A methionine on a loop, flanked by histidine and asparagine, marked the binding site on an actinomycete protoporphyrinogen oxidase, an enzyme of heme biosynthesis. Helices formed most of the remaining site. Nothing was assayed: all structures and effects on binding were model predictions.

Target sequence: MATICICYGTTDGQTAEVAEYVAAGIRELGHVARVVDLKDPADVALDGVDAVLVGASIHMNSHASYVVNFVKANLTTLRSLPSAFVSVSLSAYGDPARATGYIEQFCAQTGWQPNASIAVAGALRYTRYGVVKRGLMKQVAREKNLSTDTSVDAVYTDWDAVSAFTRDFISKIAVRT

Starting 72-residue minibinder: DIEEFLKEVLKEFKEYIAEFLKVRFEPIDNMGDDDDDNDYIKEYLEIEMVEELIKMIEWFIKFLKELEKELQ

Folding the sequences together gives this model.
Amino acid sequence: MATICICYGTTDGQTAEVAEYVAAGIRELGHVARVVDLKDPADVALDGVDAVLVGASIHMNSHASYVVNFVKANLTTLRSLPSAFVSVSLSAYGDPARATGYIEQFCAQTGWQPNASIAVAGALRYTRYGVVKRGLMKQVAREKNLSTDTSVDAVYTDWDAVSAFTRDFISKIAVRT
Amino acid sequence: DIEEFLKEVLKEFKEYIAEFLKVRFEPIDNMGDDDDDNDYIKEYLEIEMVEELIKMIEWFIKFLKELEKELQ
């Protein structure tokens, strides 16, 4: 039994849902999953964890600076543990080269080389947006031939890929007993 | 109150633009290995940024025009 910390940053909640989905998979495999929202900085602690997964969404072509700062501040610990990075972006749906580029940018920016990484398609969470973001994201969606029905959310996340990634990552840390 | 609504929409638009501009000060991805040889690429990325800002402003103007129609 291992303790895995899933530390995430999210703009509209999709990365939080991915984090909880990963946590549920870890718990089904018989491990302890601790889910940490990096916007709540008071209780971020990596003491006693066996592995760390960092999740971050892309917003305006970049991962949030508070996630970058978290990784930089904890780089020694992250390098000493099995670690994974989950990058959530609309580009992961239909533009995998750009999604891979975002991961490379994050790694270069932080100096961190996770043991595994994945680009996961995000969502258009229209029902959570204010008037301006909803309208601007509708324009982006139209240009990318994605959903423009702003009355409902559109989720592009490949949950089977998330589950497979989770099982693979956990299988590697379980061998380290 | 329409004035309060418009103030909140303008505030949100300003914050969206500010966030867009803030992100553009982050390091550019590894499009090239030599910064001196990347001057052309940096100029191209600046043009792309301006084009995105224009799209945002055009959307906002269109939004205000539609709102004006609804108030008549």
């Amino acid at each position: 039994m291992a303790t895995i910390c899933i530390c995430y940053g999210t703009t509209d909640g999709q990365t939080a849902e991915v984090a909880e989905y990963v946590a549920a998979g870890i718990r089904e495999l018989g491990h302890v999953a601790r889910v940490v929202d990096l916007k709540d900085p008071a209780d971020v602690a990596l003491d006693g964890v066996d592995a760390v997964l960092v999740g971050a969404s892309i917003h305006m072509n970049s991962h949030a600076s508070y996630v970058v700062n978290f990784v930089k501040a904890n780089l020694t610990t992250l390098r000493s543990l099995p670690s994974a990075f989950v990058s959530v972006s609309l580009s992961a749906y239909g533009d995998p080269a750009r999604a891979t580029g975002y991961i490379e940018q994050f790694c270069a920016q932080t100096g961190w080389q996770p043991n595994a990484s994945i680009a996961v398609a995000g969502a258009l969470r229209y029902t959570r947006y204010g008037v301006v973001k909803r309208g601007l994201m509708k324009q982006v969606a139209r240009e990318k031939n994605l959903s423009t029905d702003t009355s409902v959310d559109a989720v592009y996340t490949d949950w089977d890929a998330v589950s497979a990634f989770t099982r693979d990552f956990i299988s590697k840390i379980a061998v380290r007993t | 109150d329409i004035e309060e609504f418009l103030k909140e929409v303008l505030k949100e638009f300003k914050e969206y633009i500010a966030e867009f501009l803030k992100v553009r000060f982050e390091p550019i991805d590894n499009m090239g290995d030599d910064d001196d040889d990347n001057d052309y690429i940096k100029e191209y990325l600046e043009i792309e940024m301006v084009e995105e800002l224009i799209k945002m402003i055009e959307w906002f103007i269109k939004f205000l025009k539609e709102l004006e129609k609804e108030l008549q």

In the starting complex, the binder's first helix placed E12 and F13 against target V132, and Y16 and F20 against target M60. Its second helix laid W59 across target V132, G135, L136 and Q139. A script made substitutions in the best binder so far, termed the baseline, and each design was compared with that baseline.

Design 1, F20Y with W59L, underperformed in silico. No reliable pose emerged. Leucine offered less surface than tryptophan to the target helix around L136, while tyrosine added a hydroxyl near target M60, but their effects could not be separated.

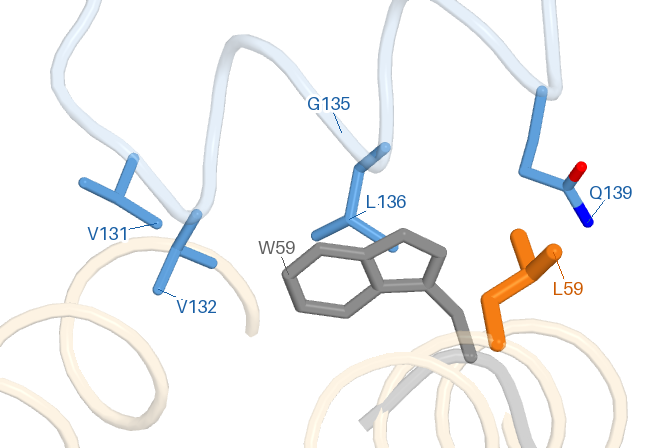
W59L overlaid on the earlier pose near target V132, L136 and Q139, with the old side chain gray, the new one orange and target residues blue. Throughout, dashed lines are the polar contacts of just the one model drawn; the text goes by what most predictions agree on, which may be fewer bonds.

Design 2 combined E12Q, F13V, F20M and E26L, and predicted affinity decreased sharply. The complex could not be modelled with confidence. Binder E12 had hydrogen-bonded to the backbone of target V132 and K133, an arrangement that suits a carboxylate. Neutralizing it while removing the rings at 13 and 20 may have weakened the first helix's hold.

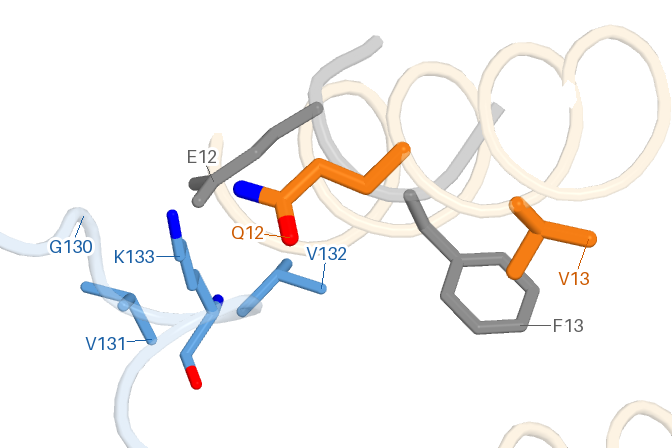
E12Q and F13V overlaid on the earlier pose beside target G130 to K133.

With R24M and G32T, design 3 outperformed the baseline in silico and replaced it. Binder R24 had only grazed target N61, and neither M24 nor the loop residue T32 made a persistent contact, leaving the gain unexplained by the interface.

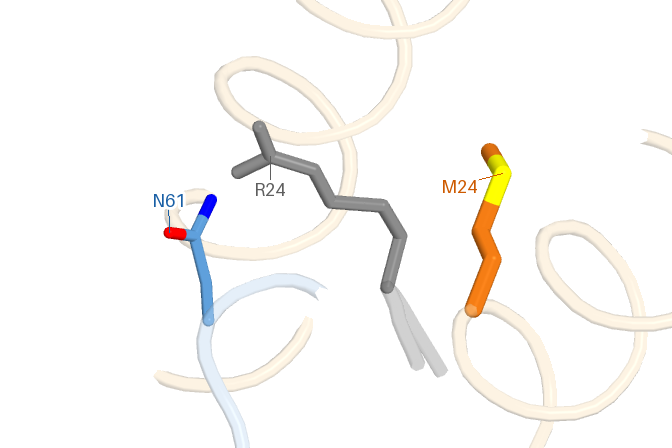
R24M near target N61.

E12D, E19D and N30P, in design 4, greatly decreased predicted affinity. No dependable pose remained. The shorter aspartates may have struggled to reach the glutamates' hydrogen-bond partners, the target backbone at V131 to K133 and target H59. Proline could also have distorted the end of the first helix.

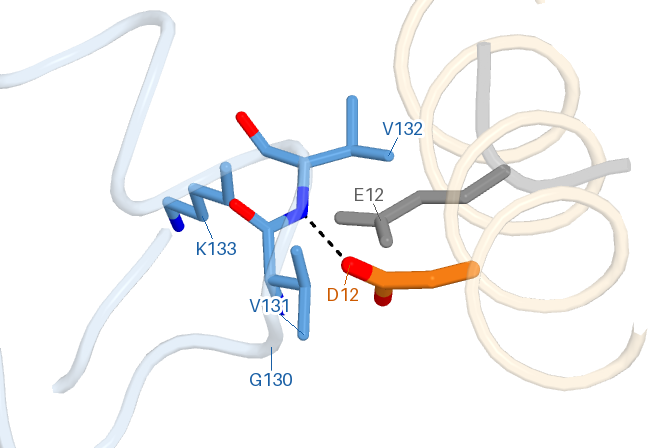
E12D beside target G130 to K133.

Design 5 carried P27A, M31F and W59R; predicted affinity increased, and it became the baseline. The pose shifted. Binder R59 left the tryptophan's site to lie along target Q139 and V140 and form a salt bridge with E143, suiting its long, positively tipped side chain. Binder F31 rested on target A108 and Q109, which M31 had not contacted, and the A27 backbone gained a hydrogen bond to Q109. Binder V9 and F13 reached target V132 and L136, respectively, while M56 left L136. No single substitution could be credited.

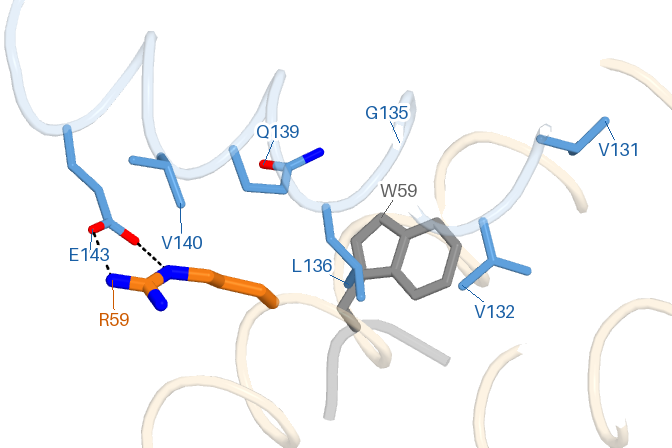
W59R with target V132, L136, Q139, V140 and E143.

In design 6, F20L, F31V and R59I caused a large decrease in predicted affinity. Its placement was uncertain. Isoleucine could not pair with target E143, and the smaller side chains at 20 and 31 probably covered less of target M60, A108 and Q109.

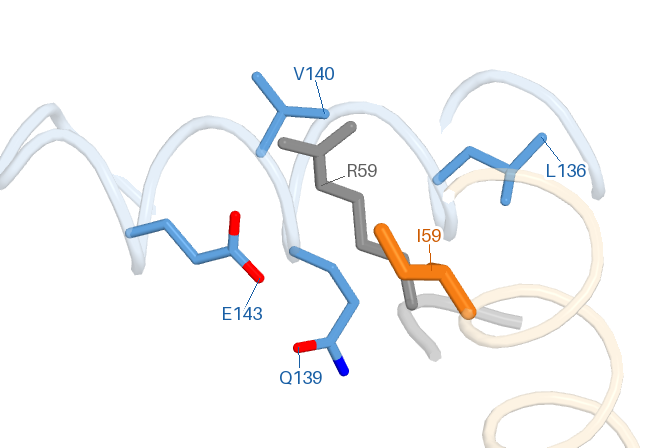
R59I near target L136, Q139, V140 and E143.

Design 7 introduced E12Q, F13H, F60R and F63I and underperformed badly in silico. No trustworthy complex was obtained. Binder F13 and F60 had both covered target V132 and L136, and F63 had lain on G135. Polar histidine and charged arginine were probably poor partners for this nonpolar surface.

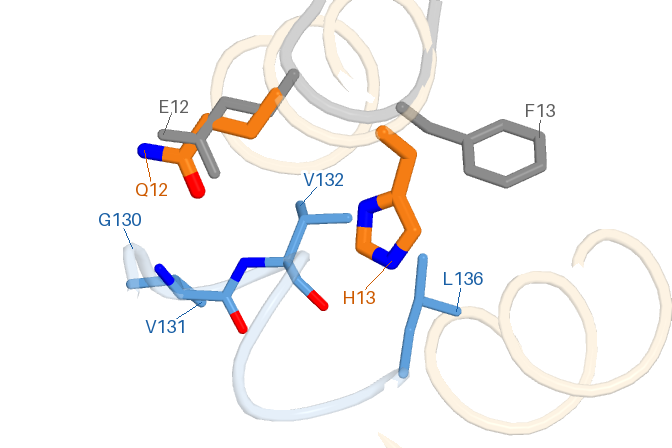
E12Q and F13H overlaid on the earlier pose near target V132 and L136.

F13L, Y44R, R59E and F63K made up design 8, whose predicted affinity decreased steeply. In a shifted pose, binder L13 kept target V132 but lost L136, E59 gave up the bridge to the now like-charged target E143, and K63 had no lasting contact. Binder R44 gained a salt bridge to target E104, but binder E48 lost its bridge to R98.

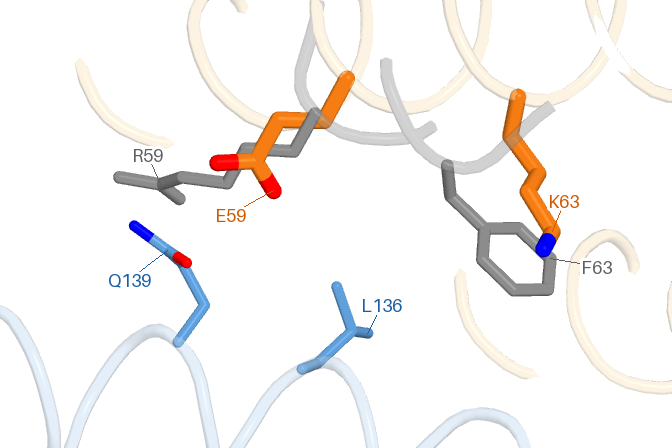
R59E and F63K near target L136 and Q139, with the old binder overlaid on the new pose.

Design 9, limited to F13L and R59Y, also underperformed by a wide margin in silico. Binder Y59 still lay on target Q139 and V140, but a hydrogen bond replaced the salt bridge to E143. Again binder L13 missed target L136, and binder V9 left V132. Reduced nonpolar coverage, the lost charge pair, or both could have been responsible.

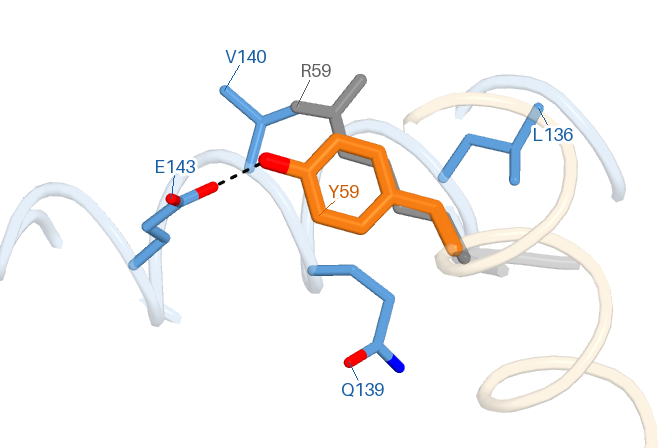
R59Y with target L136, Q139, V140 and E143.

For design 10, Y16F, E19R, R59T and E66I, predicted affinity decreased greatly. The pose was unresolved. Threonine and isoleucine could not maintain the salt bridges to target E143 and R142, a plausible cost. The design also removed a hydroxyl near target M60, K133 and L136 and reversed a charge beside M60.

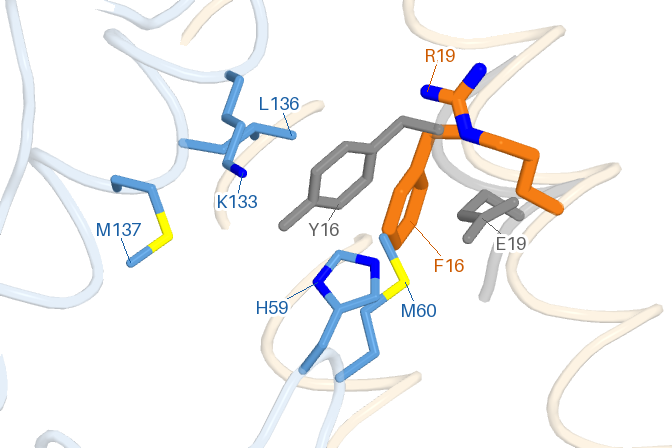
Y16F and E19R overlaid on the earlier pose near target H59, M60, K133 and L136.

Design 11 contained E12D, E19D, F20Y and E48D and underperformed in silico. Binder D12 touched target V132 without hydrogen-bonding to its backbone, and binder F13 lost L136. Binder Y20 stayed on target M60, D19 bonded to H59, and D48 kept the R98 bridge while adding a bond to N61. The losses around V132 and L136 may have outweighed these gains.

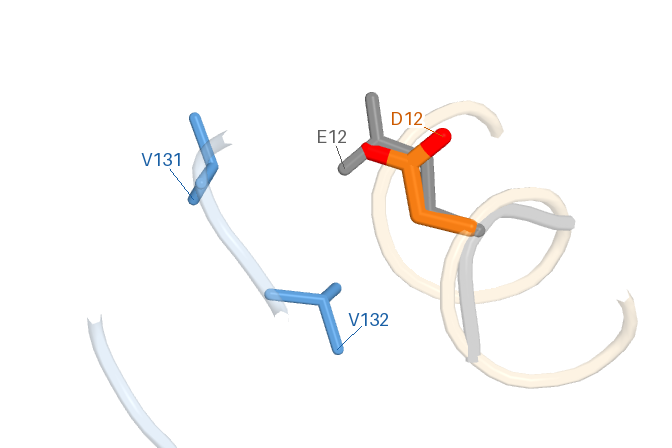
E12D beside target V131 and V132.

Under L45V, F60I and F63Y, in design 12, predicted affinity decreased. Binder V45 and Y63 preserved the contacts with target Q105 and G135, but I60 reached only L136, losing V132. Binder V9 also left target V132, and binder E66 lost its hydrogen bond to Q139. Thinner coverage of V132 was again a possible cause.

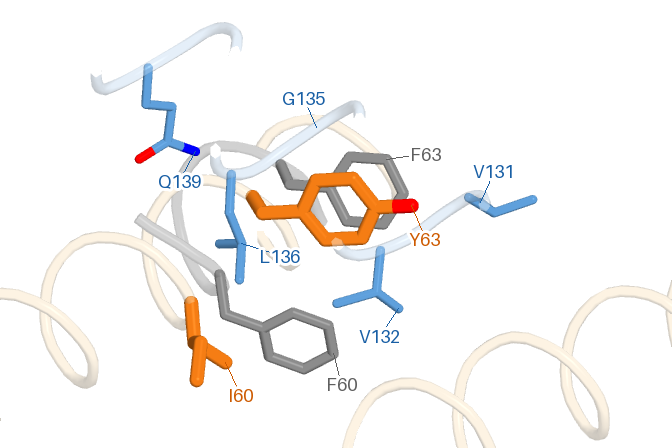
F63Y and F60I near target V132, G135, L136 and Q139.

Design 13, V9L with F31L, left predicted affinity essentially unchanged, and the baseline was kept. Binder L9 still met target V132, and L31 still met A108 and Q109, suggesting that position 31 did not require an aromatic ring.

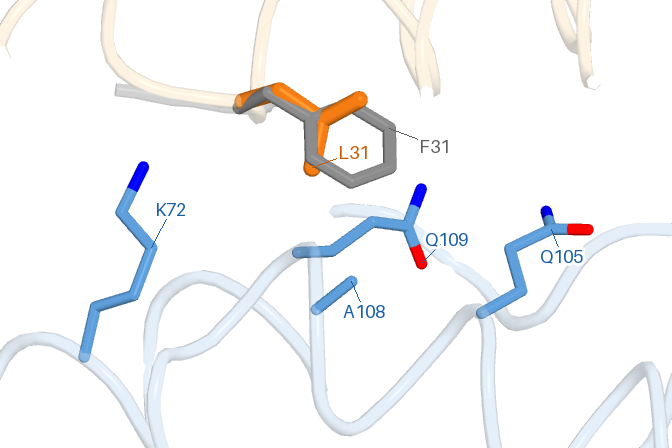
F31L with target K72, Q105, A108 and Q109.

I17V, F20Y, N30Q and L45T, in design 14, increased predicted affinity and were carried forward. Binder N30 had hydrogen-bonded to target S65 and touched V68 and Q109. The longer Q30 left Q109 but bonded to both the S65 backbone and N69, retaining V68 and a main-chain bond to K72. Binder Y20 and T45 stayed on target M60 and Q105, and V17 made no stable contact. Elsewhere, binder T32, I41 and M49 gained contacts with target Q109, A108 and N61, respectively. The extended polar network may have helped, although Q30 was not tested alone.

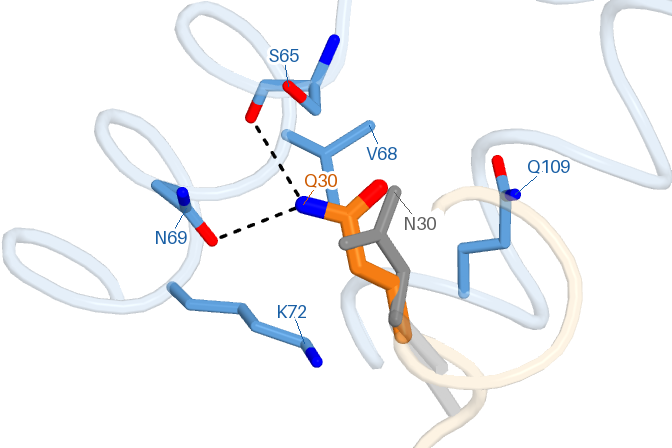
N30Q with target S65, V68, N69, K72 and Q109.

Design 15 bore Q30L, D35G, N38S and E52T and underperformed severely in silico. No credible pose was found. Leucine could not reproduce glutamine's side-chain hydrogen bonds, serine might not reach the target A108 backbone as binder N38 had, and threonine lacked the charge that paired binder E52 with target R98.

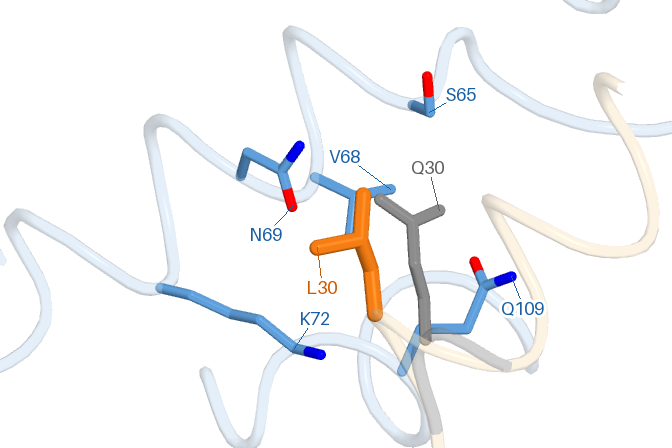
Q30L overlaid on the earlier pose near target S65, V68, N69 and K72.

With Y16P, I41V, K62E and E66K, design 16 showed a large decrease in predicted affinity. Its binding mode was undetermined. Proline removed the ring spanning target M60, K133 and L136 and probably disrupted the first helix, while binder K66 put a positive charge where glutamate had paired with target R142.

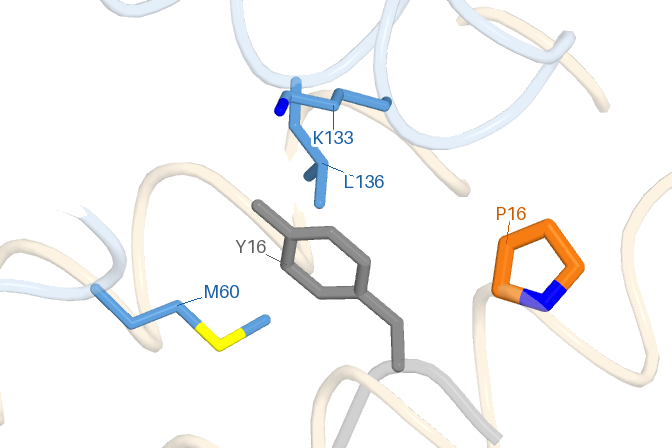
Y16P overlaid on the earlier pose near target M60, K133 and L136.

Design 14 was the best overall, far outperforming the start in silico with a confidently predicted interface. It accumulated I17V, F20Y, R24M, P27A, N30Q, M31F, G32T, L45T and W59R.

Final sequence: DIEEFLKEVLKEFKEYVAEYLKVMFEAIDQFTDDDDDNDYIKEYTEIEMVEELIKMIERFIKFLKELEKELQ

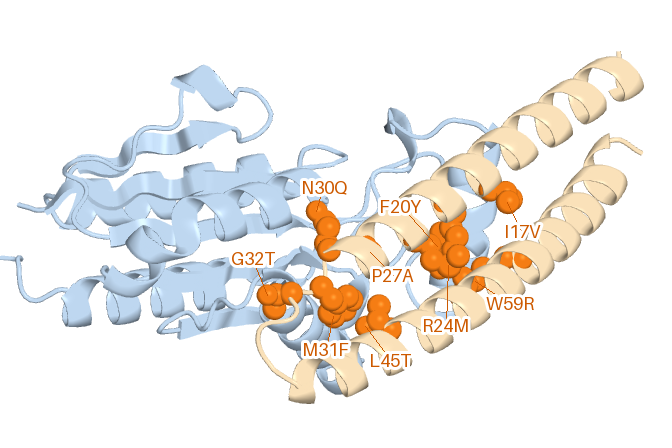
The final complex, with the target pale blue, the binder pale orange and side chains differing from the start as orange spheres.

The predictions favored an aromatic core on the binder: F13 and F60 over target V132 and L136, Y16 between target M60 and L136, phenylalanine or tyrosine at 20 on M60, and F63 on G135. Around it they favored complementary charges, with binder R59 facing target E143, E66 facing R142, and E48 and E52 facing R98, together with glutamate at 12 beside V132. Toward the binder's loop, the preferred design placed glutamine at 30 against target S65 and N69 and a bulky nonpolar residue at 31, where leucine also appeared adequate, against A108 and Q109. The models disfavored designs that shrank or added polarity to the side chains at 13 and 60, shortened E12, removed or reversed the paired charges, or put proline in the first helix. Because substitutions were always made in groups, each of these preferences remained an inference.